Engineer: The target is the surface-adhesin protein E-like domain-containing protein from Chromobacterium.

Target sequence: MLRVIAFVLALFVSSAHASSWDFTYFNPDQGALFIDSDSIAETPEGTVKFWALCAPRFERGKPVEAYAYRQSLYEVHCKQRLLAMPLTVRFDVDGASSEQAFEEAQMEDIQPDTQEDFLWTYICKPQQRPEMAVAMRQGIQIFLLEQRRYVRELLAFQHGKGR

Starting nanobody, numbered sequentially rather than by an antibody scheme: QVQLQESGGGLVQAGGSLRLSCTTSGFTSSNSPASWFRQAPGEEREFVGAITSDGGDTDYADSVKGRFTISRDNAKNTFYLQMNSLKTEDTAVYYCAKLDPRLFLRTGIPTIYWGQGTQVTVSS

Predicted starting complex, target first:
């Protein structure tokens, strides 16, 4: 099961080059959030699946996470305000990916004012999408390359190379 | 006041080489990520490649990987696209681009400045 998921995930990662990553949100504590508007699909069960990308920002003096950005598959139930994240792919500073699948991922209640609440709003309330949510289709690669450099520099500093 | 100006475009035979330059001015820092894009008639603008602010890393579209090389000279506020083994499919207007370092560093909002474009035509 995990090997099949890994193969499918690798195909998704390869096809992400053609995706339309819409910049949707920035939070200084959580980073920049993008949604792949080309990946949004309704399921036969009436839920919505989509891919999102998070490029974290790190405050000075806090631990730096081991990845530069992540792409996650979400499933949302718009009427019930439930969300699951069955799959995530983390990319390190060299662009190498690692997949984590959550077997039996549970649909969970969406808490107000969370990243999950923002994802639900973006997917389930398309008329409320901010005008700033301009497609980064042509620019995401510039952003992700610099994100990897940013995290690489922080990791080097944290491990004593800058001190 | 931010300006990006491409140069070096022109007509070249398939299999040939061409080098594009992008000279920038008006940025408060020369150290920002930069990229090349291209657009053929009737198509969307397409990513060609990018280079990090310090020049340490590059990334390329699969269609040009191994044939094109991006480099930069931050002392001259210039970055380059070396195009080798050109194909007729490479015919396009080529645009240089840079992220706005002021907004990106503080807010994470990715604002991109674009050049006016330079025509590259590859004849068979």
């Amino acid at each position: 099961m995990l090997r099949v998921i890994a193969f499918v995930l690798a195909l998704f990662v390869s096809s992400a080059h053609a995706s339309s990553w819409d910049f949707t949100y920035f939070n200084p504590d959580q980073g920049a959030l993008f949604i792949d508007s080309d990946s949004i699909a309704e399921t036969p069960e009436g839920t919505v699946k989509f891919w999102a990308l998070c490029a974290p920002r790190f405050e000075r003096g806090k631990p730096v996470e081991a990845y530069a950005y992540r792409q996650s598959l979400y499933e949302v139930h718009c009427k019930q305000r439930l969300l699951a994240m069955p799959l995530t792919v983390r990319f390190d500073v060299d662009g190498a990916s690692s997949e984590q699948a959550f077997e039996e991922a549970q649909m969970e209640d969406i808490q107000p004012d969370t990243q999950e609440d923002f994802l639900w709003t973006y997917i389930c309330k398309p008329q409320q999408r901010p005008e700033m949510a301009v497609a980064m289709r042509q620019g995401i690669q510039i952003f992700l390359l610099e994100q990897r450099r940013y995290v690489r520099e922080l990791l080097a500093f944290q491990h004593g190379k800058g001190r | 006041q931010v300006q990006l100006q491409e140069s070096g475009g022109g007509l070249v035979q398939a299999g040939g080489s061409l080098r594009l330059s992008c000279t920038t001015s008006g940025f408060t820092s020369s150290n920002s990520p930069a990229s090349w894009f291209r657009q053929a008639p009737g198509e969307e603008r397409e990513f060609v490649g990018a280079i990090t602010s310090d020049g340490g890393d590059t990334d390329y579209a699969d269609s040009v990987k191994g044939r094109f090389t991006i480099s930069r000279d931050n002392a001259k506020n210039t970055f380059y696209l070396q195009m080798n083994s050109l194909k007729t499919e490479d015919t396009a207007v080529y645009y240089c681009a840079k992220l706005d370092p002021r907004l990106f560093l503080r807010t994470g909002i990715p604002t991109i400045y674009w050049g006016q474009g330079t025509q590259v035509t590859v004849s068979s």

Analyst: Every structure and change in binding described here is predicted, not measured.

Engineer: Does S53G, in CDR2, strengthen the binder's hold on the target?

Analyst: No, predicted binding gets weaker. Serine hydrogen-bonds to target E146 and R149, and its backbone also bonds to E146. The mutant has no reliable bound pose. Glycine removes the hydroxyl and loosens the backbone, and either could be the cost.

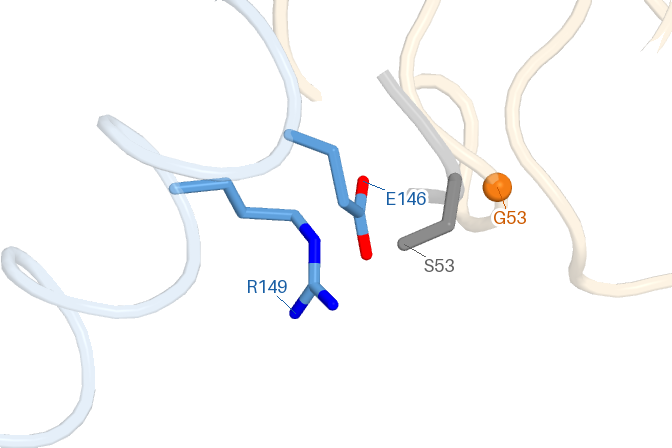
S53G near target E146 and R149, with the old side chain in gray, the new in orange and target residues in blue. Here and below, any dashes link polar atoms that lie close in one sampled model; the text follows the consensus of the predictions, so the two can differ.

Engineer: I'm curious whether T52W, next door, leaves the target bound more firmly.

Analyst: No, less firmly in the prediction. Threonine rests against L145 and R149 on a target helix. The tryptophan mutant cannot be placed with confidence, perhaps because its rings need more room than that surface allows.

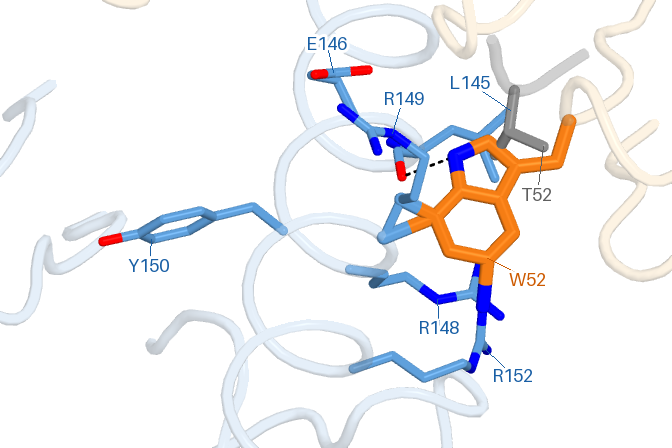
T52W with nearby target residues, including L145, E146 and R149.

Engineer: True or false: A50L, also in CDR2, would favor binding.

Analyst: False; it is expected to disfavor binding. Alanine's methyl group sits against target I142. Leucine suits that neighbor chemically, but the mutant's pose is uncertain, which suggests the space fits only a small side chain.

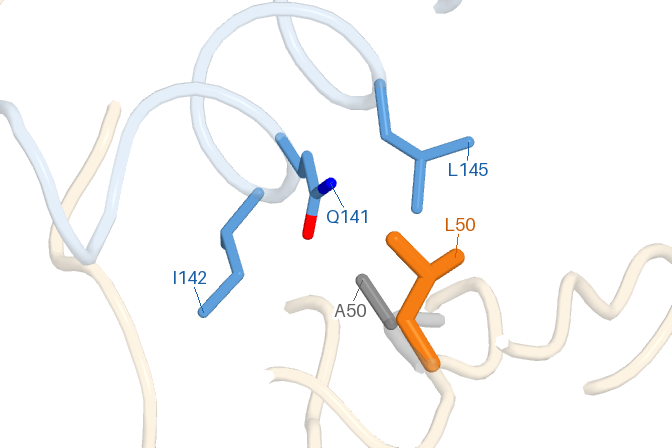
A50L beside target Q141, I142 and L145.

Engineer: Is the interaction likely to be reinforced by I112F in CDR3?

Analyst: No, the prediction is that it is undermined. Isoleucine lies over target G139, where the absence of a side chain lets it approach the helix backbone. No dependable pose emerges with phenylalanine, whose rigid ring may not fit so close in.

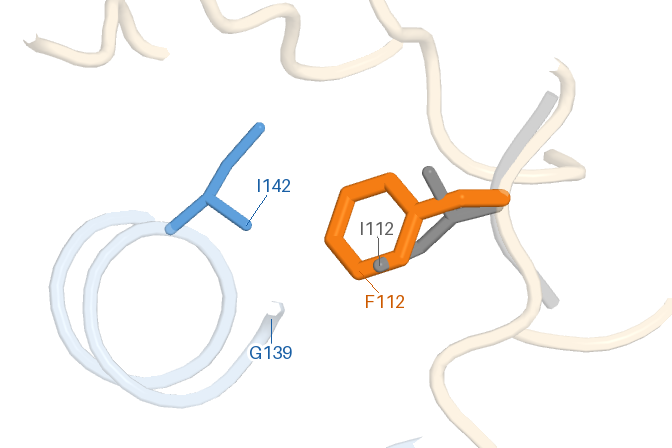
I112F with target G139 and I142.

Engineer: Does A34Y, in CDR1, strengthen the hold?

Analyst: No, computed binding stays roughly where it was. Alanine and tyrosine both only graze target I142, so the larger side chain seems to add nothing to the interface. The starting design remains the incumbent.

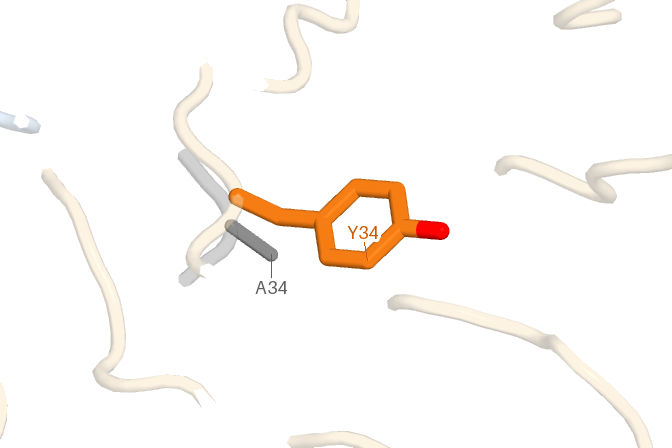
A34Y, with no target residue close enough to be drawn.

Engineer: I wonder whether D59I, in CDR2, holds the target more firmly than the incumbent does.

Analyst: No, less firmly, as modelled. Aspartate lies against target L145, so a hydrophobic replacement looks reasonable, yet the mutant has no trustworthy pose. That contact doesn't explain the loss; isoleucine's branched shape or the missing charge might.

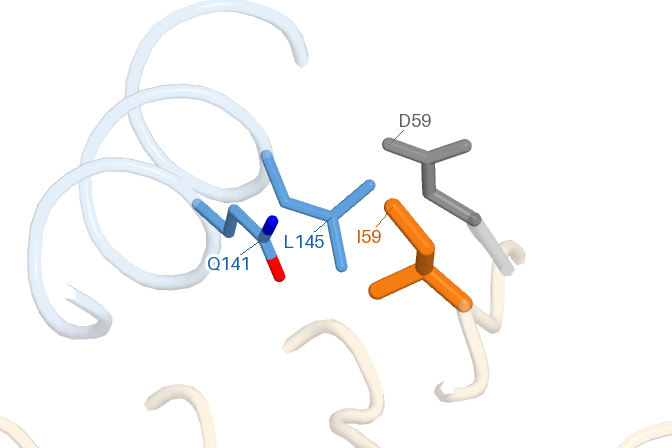
D59I next to target Q141 and L145.

Engineer: True or false: relative to the incumbent, T107M in CDR3 would favor binding.

Analyst: True, by prediction, and this mutant becomes the incumbent. Threonine and methionine each just brush target F26, while binder F37 loses its contact with target I142. Methionine's flexible, sulfur-bearing chain often suits aromatic neighbors, but the contacts do not account for this gain.

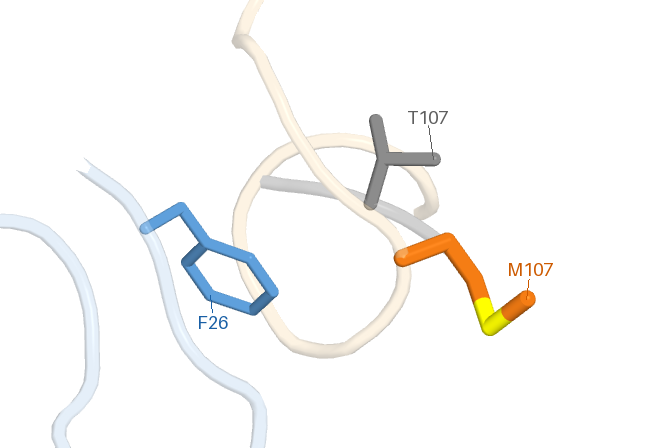
T107M near target F26.

Engineer: Is I112Q likely to reinforce the interaction?

Analyst: No, it is predicted to undermine it badly. In the incumbent, isoleucine meets target M136 and G139. Glutamine instead hydrogen-bonds to the backbone of target Q138, and binder P110 loses its packing against target F23. Taken with I112F, this suggests the position needs both nonpolar character and moderate size.

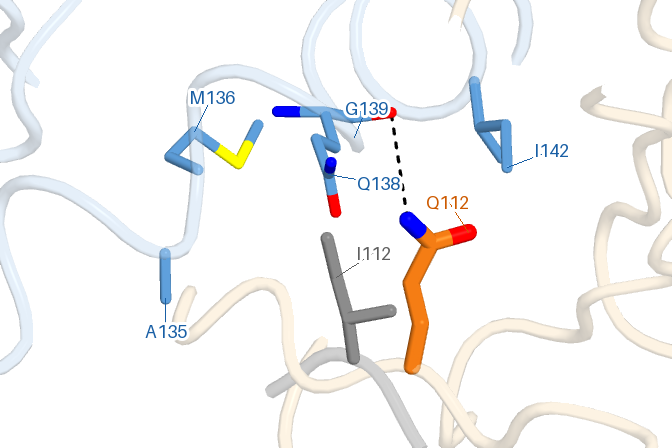
I112Q among target residues including M136, Q138 and G139.

Engineer: Does L99R, in CDR3, strengthen the binder's grip?

Analyst: No, modelled binding gets far weaker. Leucine nestles among target M136, I142 and F143, and the arginine mutant cannot be positioned reliably. A long, charged side chain is probably costly to bury in that hydrophobic patch.

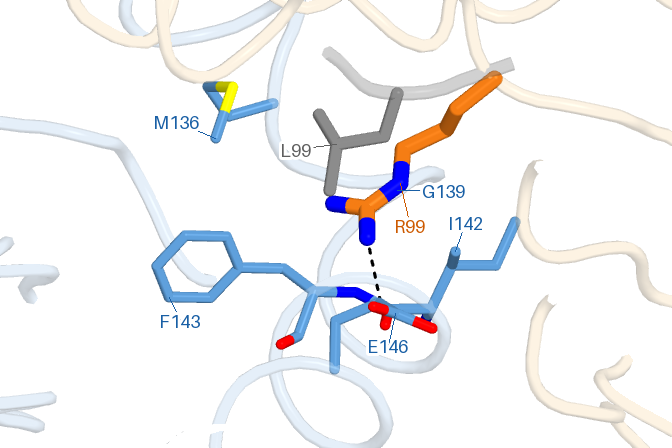
L99R with target residues including M136, I142 and F143.

Engineer: Would F104Y, in the same loop, leave the target bound more firmly?

Analyst: No, about as firmly, according to the prediction. Tyrosine keeps phenylalanine's contact with target F143 and also reaches target E146, but binder L99 loses touch with target I142. The gain and loss may cancel, and phenylalanine stays.

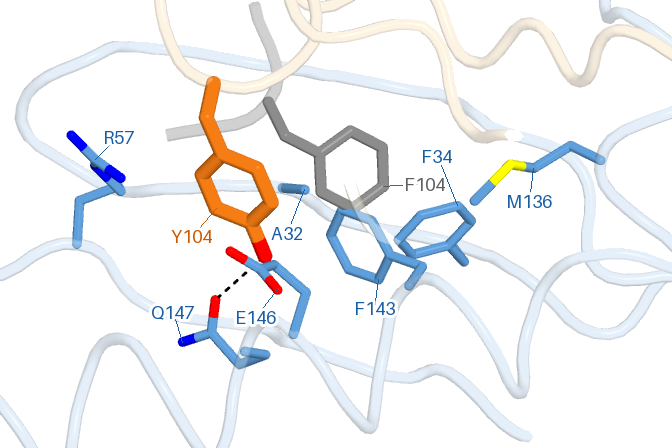
F104Y amid target residues including M136, F143 and E146.

Engineer: True or false: T52H would favor binding.

Analyst: False; it is computed to disfavor binding strongly. Threonine's fit against target L145 and R149 gives way to an uncertain pose. Histidine and tryptophan differ chemically but both bring rings, so limited room is a plausible shared cause, though size alone would not explain how badly histidine fares.

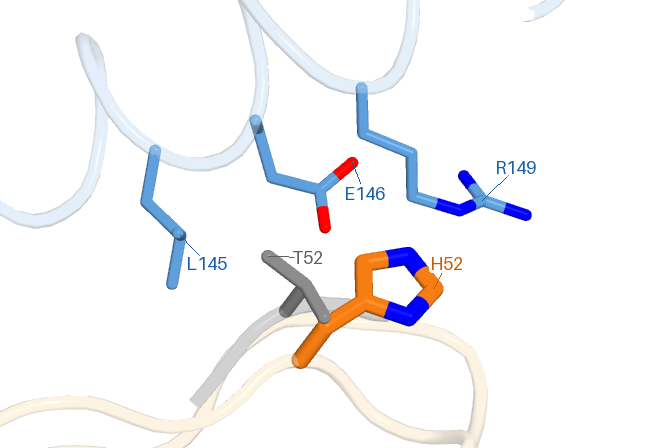
T52H beside target L145, E146 and R149.

Engineer: Is the interaction likely to be reinforced by L105W in CDR3?

Analyst: Yes, it is predicted to be reinforced, and L105W joins T107M in the incumbent. Leucine makes no consistent contact with the target, whereas tryptophan lightly touches target F26. Its broad ring may reach aromatic surface that leucine cannot, although so faint a contact is only a partial explanation.

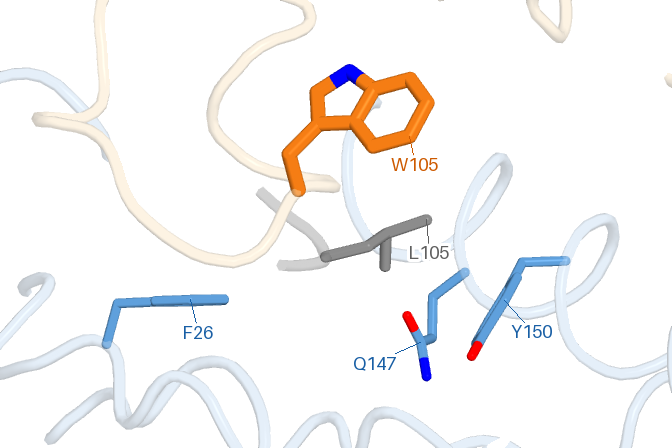
L105W with target F26, Q147 and Y150.

Engineer: With that tryptophan in place, does the reversal M107T strengthen the hold?

Analyst: No, expected binding gets weaker. Methionine's glancing contact with target F26 disappears, and threonine finds no lasting partner. Binder W105 picks up target F143, evidently without making up the difference. Methionine is thus preferred with or without the tryptophan, and it is kept.

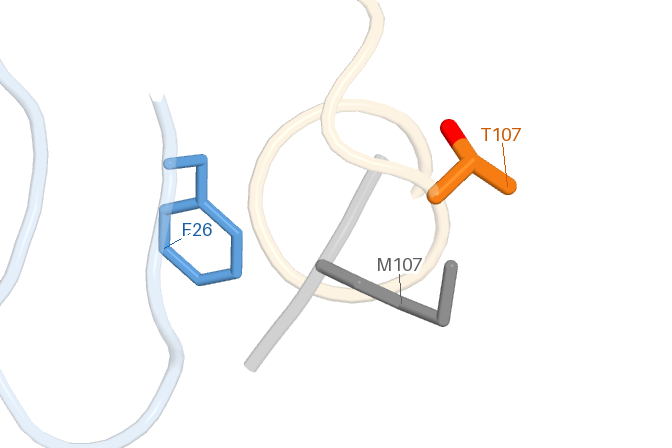
M107T near target F26.

Engineer: I'm curious whether G108I, in CDR3, leaves the target more firmly bound.

Analyst: No, less firmly in the model. Glycine skims target F23, while isoleucine has no persistent contact. So little packing changes that the cause may lie in the loop, where glycine allows backbone angles that isoleucine resists.

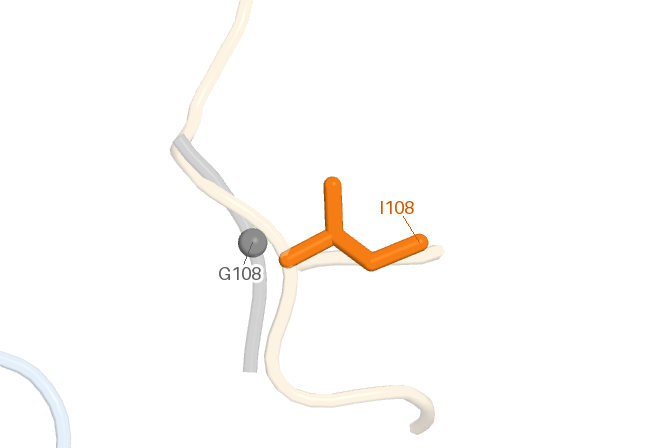
G108I, with no target residue near enough to be shown.

Engineer: True or false: R106I, also in CDR3, would favor binding over the incumbent.

Analyst: False; the prediction has it disfavoring binding. Arginine only grazes target F26, and isoleucine makes no regular contact. Elsewhere, binder A50 and L99 both lose their packing against target I142, hinting that a peripheral substitution can shift how the binder sits.

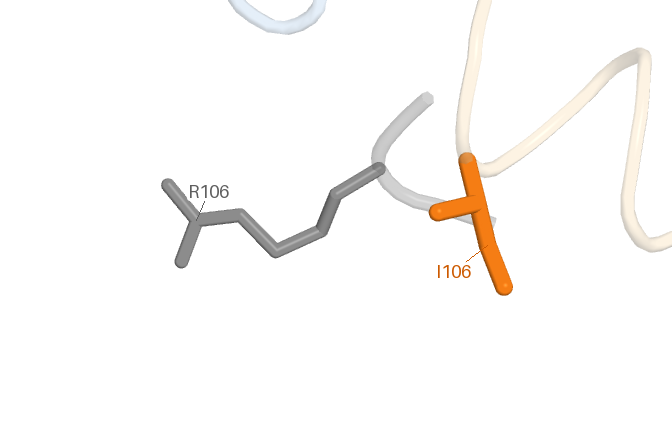
R106I, with the old binder laid onto the new pose and no target residue close enough to be drawn.

Engineer: Is L99P likely to reinforce the interaction?

Analyst: No, the computed interaction is severely undermined. Leucine spans target M136, I142 and F143, but proline keeps only I142 and may also distort the backbone. Together with L99R, this points to a need for a hydrophobic side chain long enough to cover the patch.

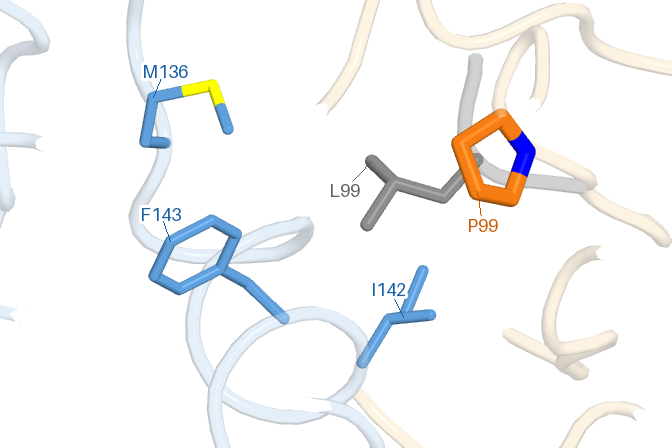
L99P with target M136, I142 and F143.

Engineer: Does P101I, in CDR3, strengthen how the binder holds on?

Analyst: Yes, it strengthens predicted binding and is carried into the incumbent. Proline has no stable contact, while isoleucine presses against target F143 and E146. Binder W105 also gains contacts with target G31, A32 and F143. The benefit may come from added nonpolar surface, from freeing the loop of proline's constraint, or from both.

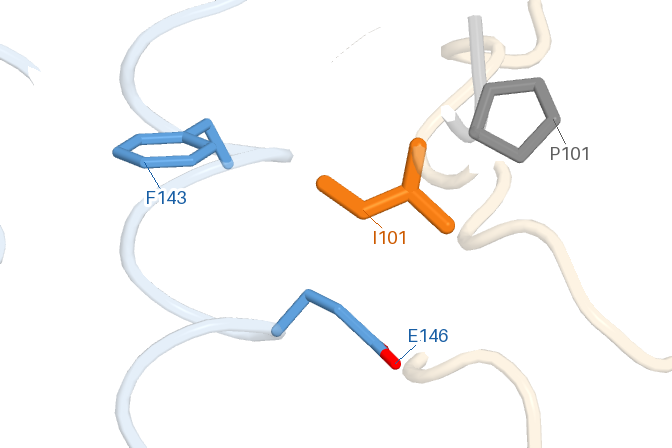
P101I beside target F143 and E146.

Engineer: I wonder whether D57Q, in CDR2, binds the target more firmly than the incumbent does.

Analyst: No, far less firmly, by prediction. Aspartate forms a salt bridge with target R152. Glutamine instead leans on target R149 and hydrogen-bonds to its backbone. Binder F104 also loses target M136, and binder W105 loses target G31. A neutral hydrogen bond apparently cannot replace the charge pair.

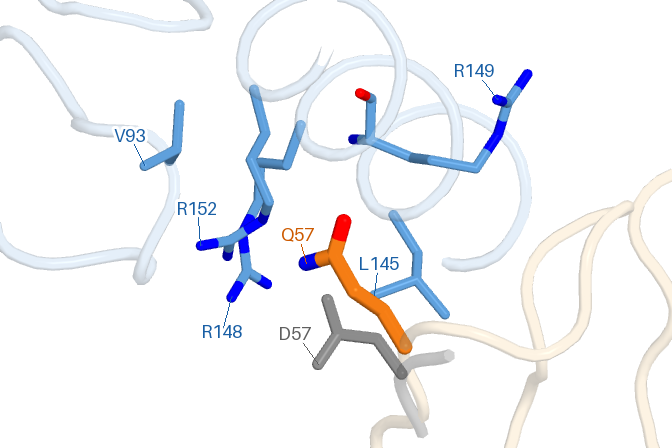
D57Q with target residues including R149 and R152.

Engineer: Which design ranks best overall?

Analyst: The one carrying P101I+L105W+T107M. It is predicted to bind far better than the start, and its interface is modelled with confidence.

Its sequence is: QVQLQESGGGLVQAGGSLRLSCTTSGFTSSNSPASWFRQAPGEEREFVGAITSDGGDTDYADSVKGRFTISRDNAKNTFYLQMNSLKTEDTAVYYCAKLDIRLFWRMGIPTIYWGQGTQVTVSS

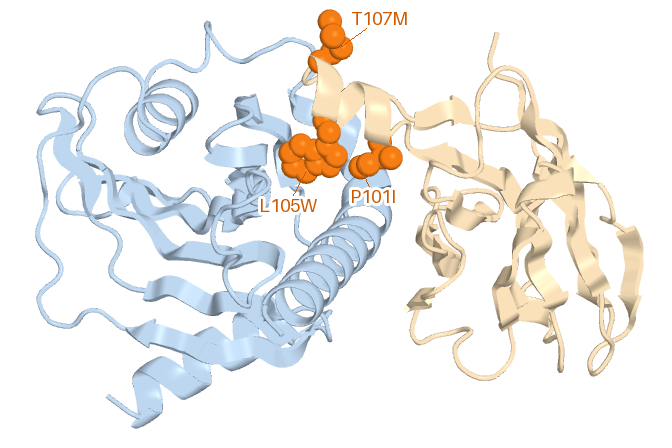
The whole complex, with the target in pale blue, the binder in pale orange and the side chains of P101I+L105W+T107M as orange spheres.

Engineer: What does this target want from a binder?

Analyst: The predictions favor a hydrophobic CDR3 spread over target M136, I142 and F143. Binder L99 spans that patch, and I101, F104 and W105 gather around target F143, with the tryptophan extending to target F26, G31, A32 and R57. Binder P110 covers target F23 and M136, and a medium aliphatic residue, I112, suits the spot over target G139. At the margin, binder R106, M107 and G108 beat the alternatives tried, for reasons their contacts leave unclear.

In CDR2, they favor compact side chains and specific polar partners. Binder A50 fits against target I142 and binder T52 against target L145 and R149. Binder S53 supplies hydrogen bonds to target E146 and R149, and binder D57 a negative charge for target R152.

On the binder, they argue against extra bulk at 50, 52 and 112, a charge or proline at 99, and stripping the polar groups from 53 or 59. They also disfavor trading the packing at 112 or the salt bridge at 57 for a hydrogen bond to the target's backbone.